The target was the TrpR like protein YerC/YecD from the Parcubacteria group.

Target sequence: MSKIKPYEIDSKEKKEIINDMFEVIECLKTKQEIIDFLLGLFTASEALMMARRIQIAKLILNKKSYSDIREKVGASSHTIQRVEQWLYNNEGKNVTWLKKCLVGEDKKEKSSRRYRYSTSSLDKYAHHRFIKDLFGL

Starting binder sequence: DDDEEKLRMFAFAGLLAKYVIVEYKEDDDDDDEEIIEAAYEALHDSRQAALDFVDSIDDDDDDQ

Folding the sequences together gives this model.
Amino acid sequence: MSKIKPYEIDSKEKKEIINDMFEVIECLKTKQEIIDFLLGLFTASEALMMARRIQIAKLILNKKSYSDIREKVGASSHTIQRVEQWLYNNEGKNVTWLKKCLVGEDKKEKSSRRYRYSTSSLDKYAHHRFIKDLFGL
Amino acid sequence: DDDEEKLRMFAFAGLLAKYVIVEYKEDDDDDDEEIIEAAYEALHDSRQAALDFVDSIDDDDDDQ
């Protein structure tokens, strides 16, 4: 009858697939190549959802309240709660790598700032603007 | 499925890190080098987290 089940791919093959994917990611050299690769793997809706969740995670790590996060991102309390659970689930292992992804922004706050510092409005707008720039709009 | 969502987040974080690398390399600013190094580290950590997560799932499945 039915023959193939989803878990027939063994761990070694799954890891090879993941390694191949990251090798391709590391070879991408332009924003356009990155956008093309992302759209080949995710729908635009999935990509936007993930980008929004990363932005929420950054705000949680910077100790912003749910009210502040809703105002800045427009996300529901339910979505913010799911991101928080993901961050601190599994003994905080997810927090470790995400904090490293965000370290560059902490360093920017340390340097002397010019008008890049007016970017708080830009950060809210840049989330959608990043996606539009990725699509060439 | 929560497992697929976690794997998608690891892949997306890697793509975001790569986007940051490409964006800041285009600026050709020496002050951006620390940001680029942090983004490379994040890319590496995203890859390792995805591999570790797959190991954790498959260990549970091997009993069946």
């Amino acid at each position: 009858m039915s023959k193939i089940k989803p878990y027939e791919i063994d761990s070694k093959e799954k890891k090879e697939i993941i390694n191949d994917m990251f090798e391709v990611i590391e070879c991408l050299k332009t924003k356009q190549e990155i956008i093309d690769f992302l759209l080949g793997l995710f729908t635009a809706s999935e990509a936007l959802m993930m980008a929004r969740r990363i932005q929420i995670a950054k705000l949680i790590l910077n100790k912003k309240s749910y009210s502040d996060i809703r105002e800045k991102v427009g996300a529901s309390s339910h979505t913010i709660q799911r991101v928080e659970q993901w961050l601190y689930n599994n003994e905080g292992k997810n927090v470790t790598w995400l904090k490293k992804c965000l370290v560059g922004e902490d360093k920017k706050e340390k340097s002397s700032r010019r008008y890049r510092y007016s970017t708080s409005s830009l950060d809210k707008y840049a989330h959608h603007r990043f996606i539009k720039d990725l699509f060439g709009l | 499925d929560d497992d697929e969502e976690k794997l998608r987040m690891f892949a997306f974080a890697g793509l975001l890190a790569k986007y940051v690398i490409v964006e800041y390399k285009e600026d050709d600013d020496d002050d951006d080098e620390e940001i680029i190094e942090a983004a490379y580290e994040a890319l590496h950590d995203s890859r390792q987290a995805a591999l570790d997560f797959v190991d954790s799932i498959d260990d549970d499945d091997d009993d069946q």

All structures and binding effects described here were predicted by a model, and none was measured.

The first step, V22E in the binder's first helix, gave a predicted loss. Valine had rested against target K29, T30 and I34, whereas glutamate reached only K29 and I34, and the binder shifted its pose. A charge probably suited the nonpolar surface of I34 less well. The starting design remained the template, the best design so far and the basis for the next mutation.

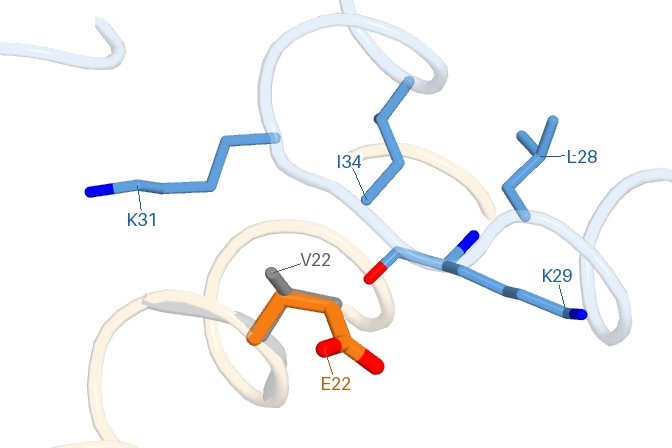
V22E near target L28, K29, K31 and I34, with the old binder laid onto the new pose, the old side chain in gray, the new one in orange and target residues in blue. In every panel, a dashed line is a polar contact in that particular model; some don't hold up in repeat predictions, and the text doesn't count them.

F10N, also in the first helix, was predicted to be harmless but no improvement, and was not kept. Phenylalanine had only grazed target F22, N94 and W97, and asparagine still brushed F22. In this template the ring apparently had little to lose.

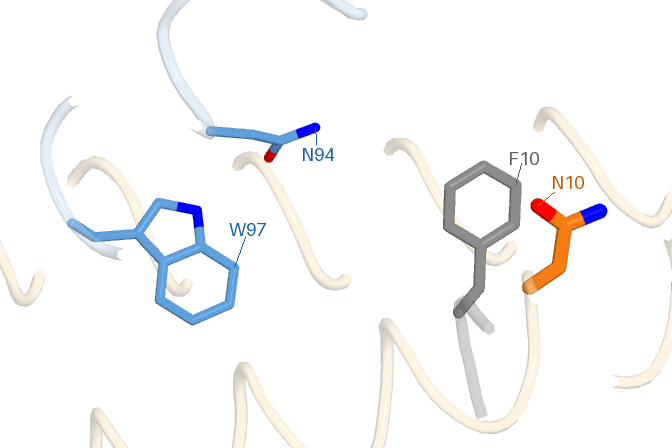
F10N beside target N94 and W97.

The next step paired K6M with R8K early in the first helix, and the predicted effect was positive. Methionine kept the old lysine's contact with target W86 and extended it to Q85 and N89. The new K8 lay against target F42 and M50, as arginine had, and added a salt bridge to E46. Either the broader packing or the charge pair could have been responsible. Both mutations entered the template.

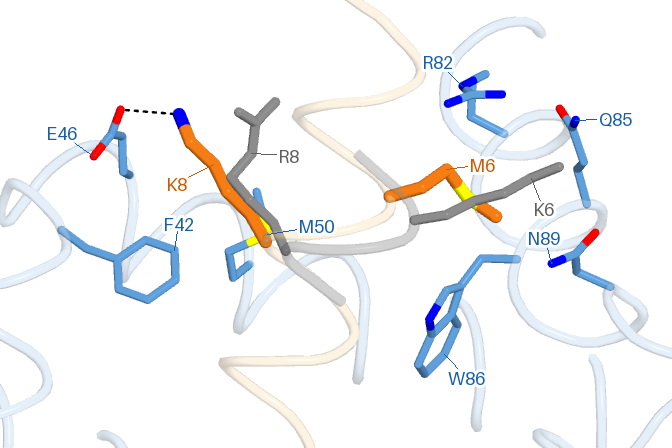
K6M and R8K among target F42, E46, M50, Q85, W86 and N89.

Y24L with E26K, late in the first helix, was computed to be unfavorable. Neither residue at position 24 held a steady contact. Binder E26, however, had formed a salt bridge with target K31, and lysine found no partner in its place. The charge reversal was the likelier cause, and the pair was dropped.

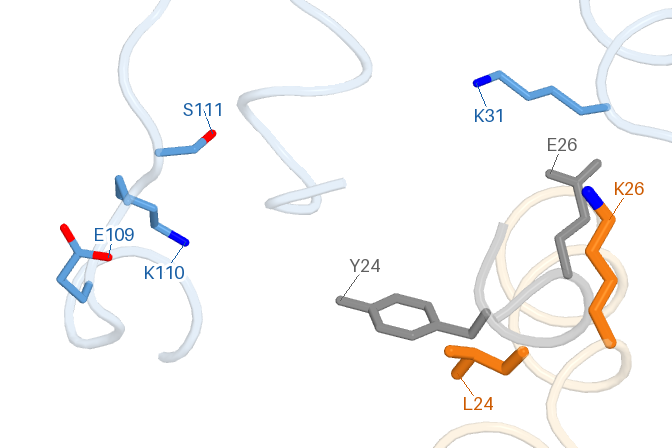
Y24L and E26K with target K31, E109, K110 and S111.

In the second helix, E34Y with V54D left predicted binding about the same, so the template stood. Tyrosine gave up a salt bridge to target K107. At position 54, where valine had touched target S11, K14 and K15, aspartate met I18 and formed a salt bridge with K14. One charge pair may have made up for the other.

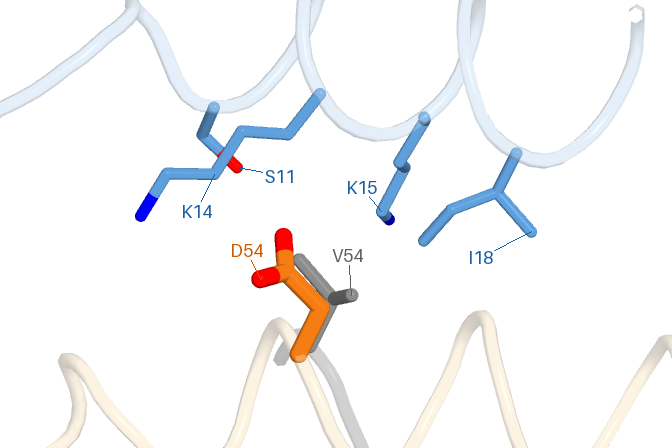
V54D beside target S11, K14, K15 and I18.

L51Y, in the same helix, was neutral by the model and was set aside. Leucine had contacted target K15, I18 and N19, while tyrosine kept K15 and N19. This partly polar patch seemed to accept a larger ring without rewarding it.

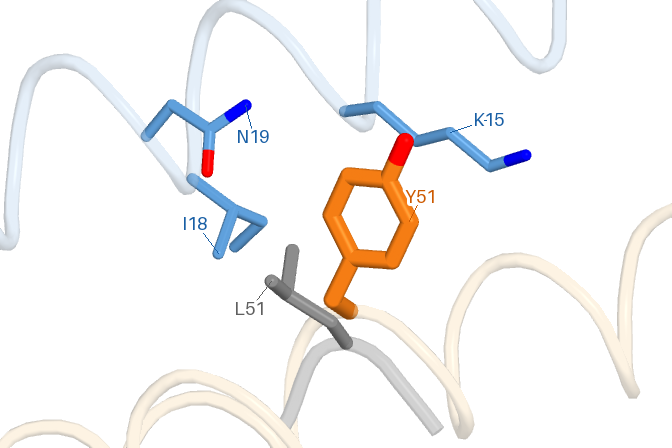
L51Y next to target K15, I18 and N19.

Combining F10V with D32W made the design less likely to bind, by the model, and neither was kept. In this template binder F10 lay against target W86, which the shorter valine only skimmed. Position 32, in the second helix, had no stable contact before or after. Losing the ring against W86 was a plausible cause, though the mutations were not separated.

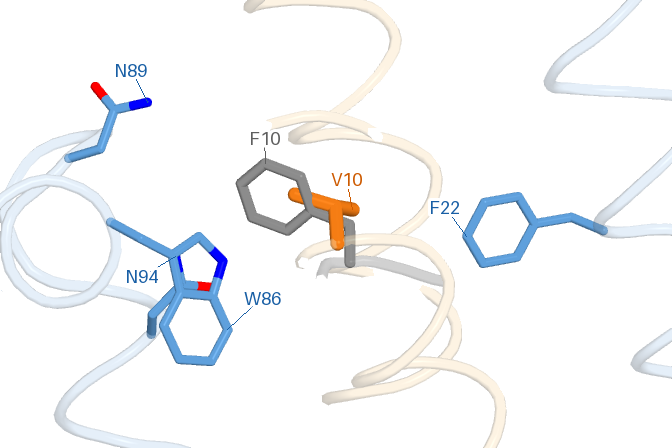
F10V with target F22, W86, N89 and N94.

F10Y together with A49G brought a predicted gain, and both joined the template. Tyrosine preserved the aromatic contact with target W86 and added a hydrogen bond to N89, a natural partner for its hydroxyl. In the second helix, alanine had lightly touched target N90 and N94, and glycine brushed only N90. The hydrogen bond offered the clearer explanation, but a contribution from glycine could not be excluded.

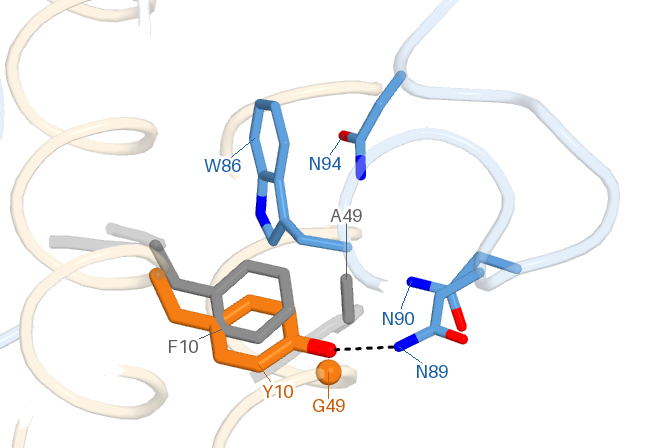
F10Y and A49G near target W86, N89, N90 and N94.

A42G, alone in the second helix, was predicted to be helpful and was carried forward. Alanine had sat against target W97, which glycine hardly reached, so the local contact did not explain the gain. Elsewhere, binder F12, L15 and L16 picked up target F135, while F12 and L16 left target F130 and L15 left target I34. Removing the methyl group may have let the helices settle differently.

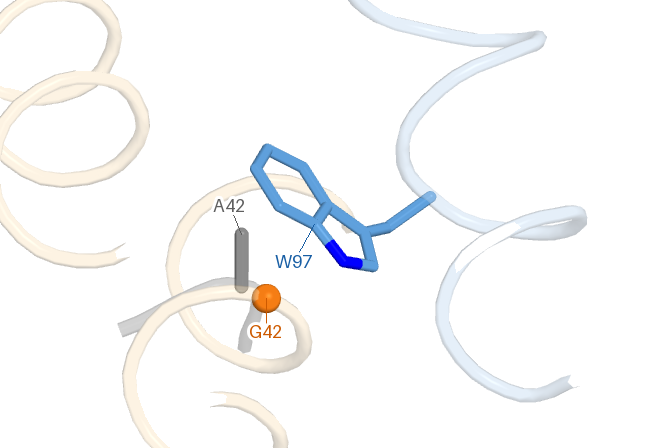
A42G beside target W97.

D31E with D32G, early in the second helix, made no appreciable predicted difference and was not adopted. Position 31 had no steady partner with either acid, and glycine removed only a faint contact with target K110. Binder F12 and L15 lost target F135 without evident cost, which cautioned against crediting those contacts for the previous gain.

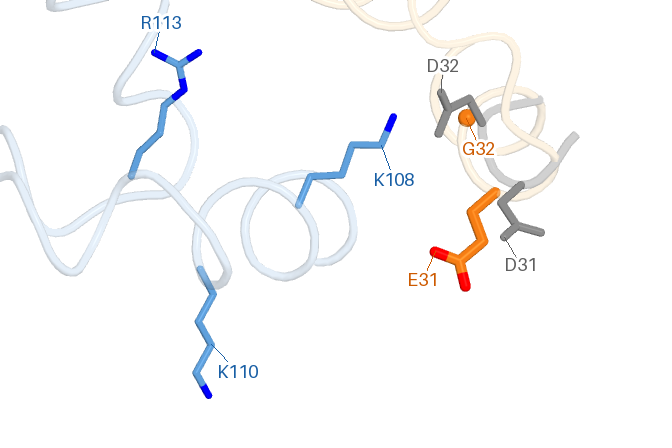
D31E and D32G with target K108, K110 and R113.

For V20I with D31K, the predicted effect was negligible, and the template was unchanged. In the first helix, valine had touched target C101 and L137, and the larger isoleucine retained only C101. Lysine at position 31 stayed clear of the target, which probably explained why this charge reversal was tolerated.

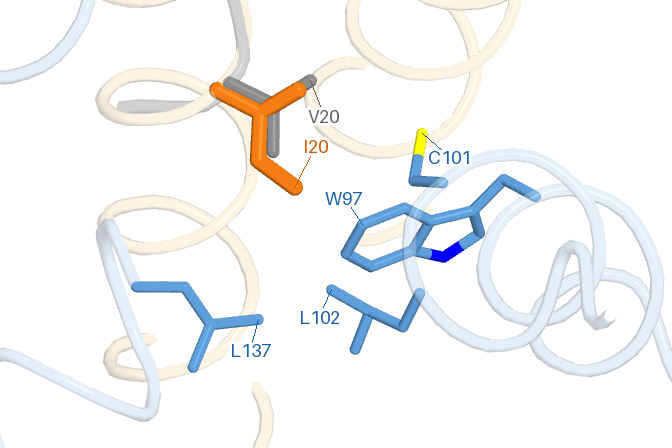
V20I among target W97, C101, L102 and L137.

D31K was then paired with V54I, for neither a predicted gain nor a loss. Lysine again found no lasting partner. Isoleucine kept valine's contacts with target S11 and K15 and added K14 and I18, although binder A50 lost its own contact with I18. The wider reach brought no evident benefit, and the pair was left out.

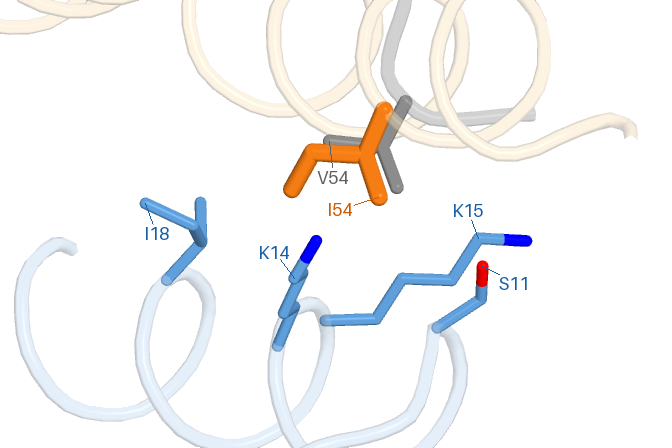
V54I near target S11, K14, K15 and I18.

L43R in the second helix, with Q64M at the binder's end, was predicted to be harmful and was discarded. Leucine had covered target F22 and E26. Arginine kept only E26 and, despite its charge, made no salt bridge there. Since position 64 had no steady contact either way, the loss of nonpolar packing on target F22 was the more likely cause.

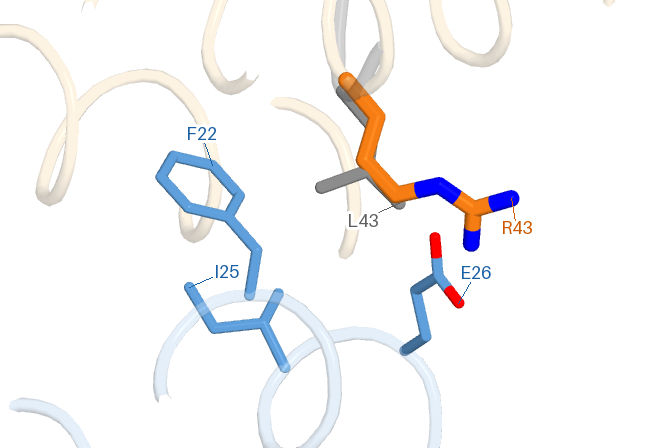
L43R beside target F22, I25 and E26.

A17I with R47H was computed to be neutral and did not replace the template. In the first helix, isoleucine touched target W97 just as alanine had. In the second, histidine preserved arginine's hydrogen bond to target N19 and its contact with F22, but lost the salt bridge to target E26. That bridge appeared dispensable, unless other changes compensated for it.

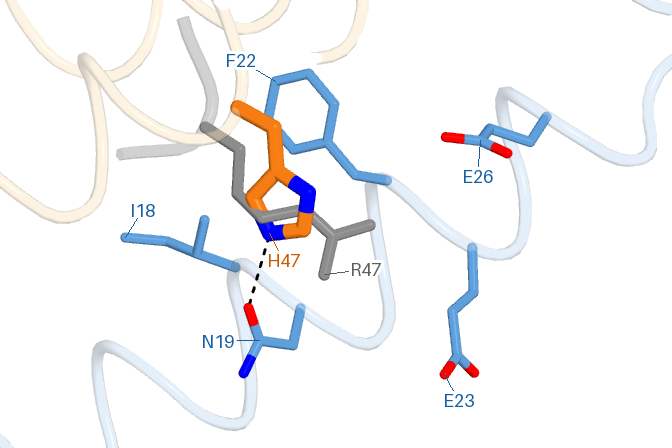
R47H with target I18, N19, F22, E23 and E26.

Y10S with V22Y produced a predicted loss, and the template stayed. Serine made a hydrogen bond to target W86 but surrendered tyrosine's packing there and its bond to N89. At position 22, valine had nestled among target K29, T30, K31 and I34, whereas tyrosine reached only K29, perhaps being too bulky for the site. Either mutation could have accounted for the result.

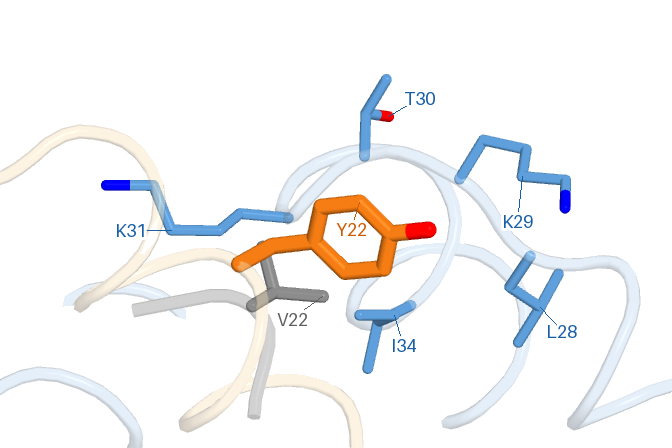
V22Y near target L28, K29, T30, K31 and I34.

M6K with E23Y, both in the first helix, was computed to be strongly unfavorable and was rejected. Methionine had lain against target Q85 and W86, while lysine held no steady contact. Tyrosine still touched target K31 but could not replace glutamate's salt bridges to K31 and K132. Disrupting contacts toward both ends of the helix at once may have made the predicted loss so large.

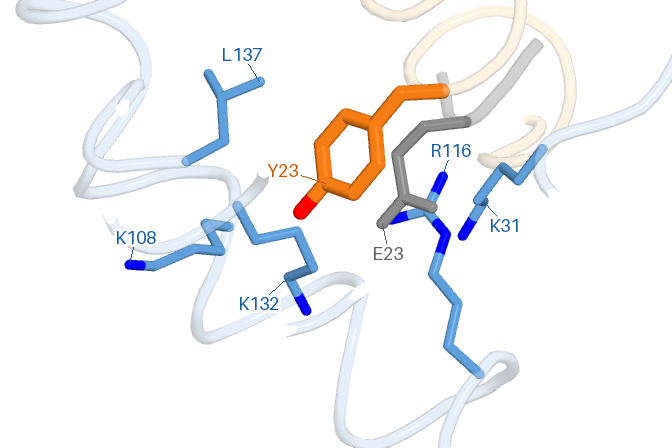
E23Y among target K31, K108, R116, K132 and L137.

V54I on its own left predicted binding essentially unchanged and was not retained. Isoleucine again added target K14 and I18 to valine's contacts with S11 and K15. Together with the aspartate variant, this suggested a tolerant position where extra packing earned little.

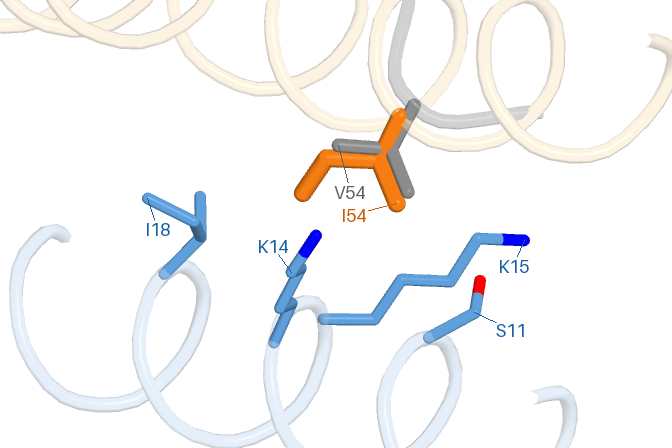
V54I beside target S11, K14, K15 and I18.

The best design overall was the template reached with A42G, which also carried K6M, R8K, F10Y and A49G. It showed a large predicted gain over the start, and its interface was modelled with confidence.

Final binder sequence: DDDEEMLKMYAFAGLLAKYVIVEYKEDDDDDDEEIIEAAYEGLHDSRQGALDFVDSIDDDDDDQ

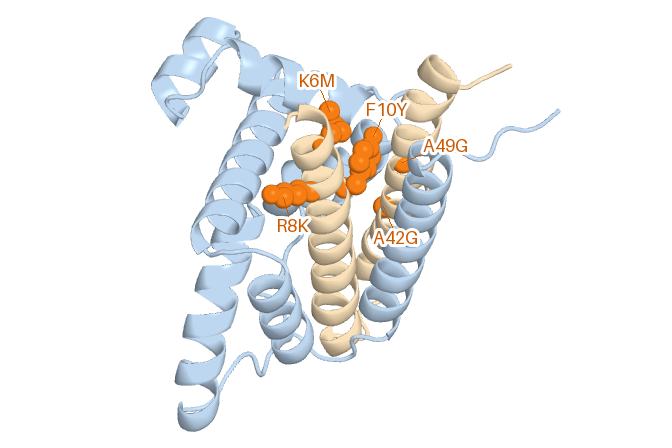
The whole final complex, with the target in pale blue, the binder in pale orange and the side chains that differ from the start as orange spheres.

The predictions favored a first helix with a nonpolar middle and charge pairs toward its ends. Binder M9, F12, L15, L16 and Y19 covered a surface that included target L38, M50, I54 and F135, although these positions were never mutated and their importance was inferred from contacts alone. Near target W86, the preferred combinations had methionine at binder position 6 and tyrosine at 10, with lysine at 8 pairing with target E46. Farther along, the model favored a compact valine at 22 and glutamates at 23 and 26 facing target K31. In the second helix, it preferred glycine at 42, beside target W97, and leucine at 43, against target F22. Glycine at 49 was only ever introduced alongside F10Y.

Binder positions 17, 20, 31, 34, 47, 51 and 54 tolerated the mutations tried, with no predicted benefit. The predictions argued against an acid or a large ring at 22, a small side chain at 10 once its ring lay on target W86, a positive charge at 6 or 43, and removal of the acids facing target K31. Apart from V22E, these warnings came from paired mutations, so the share of each remained uncertain.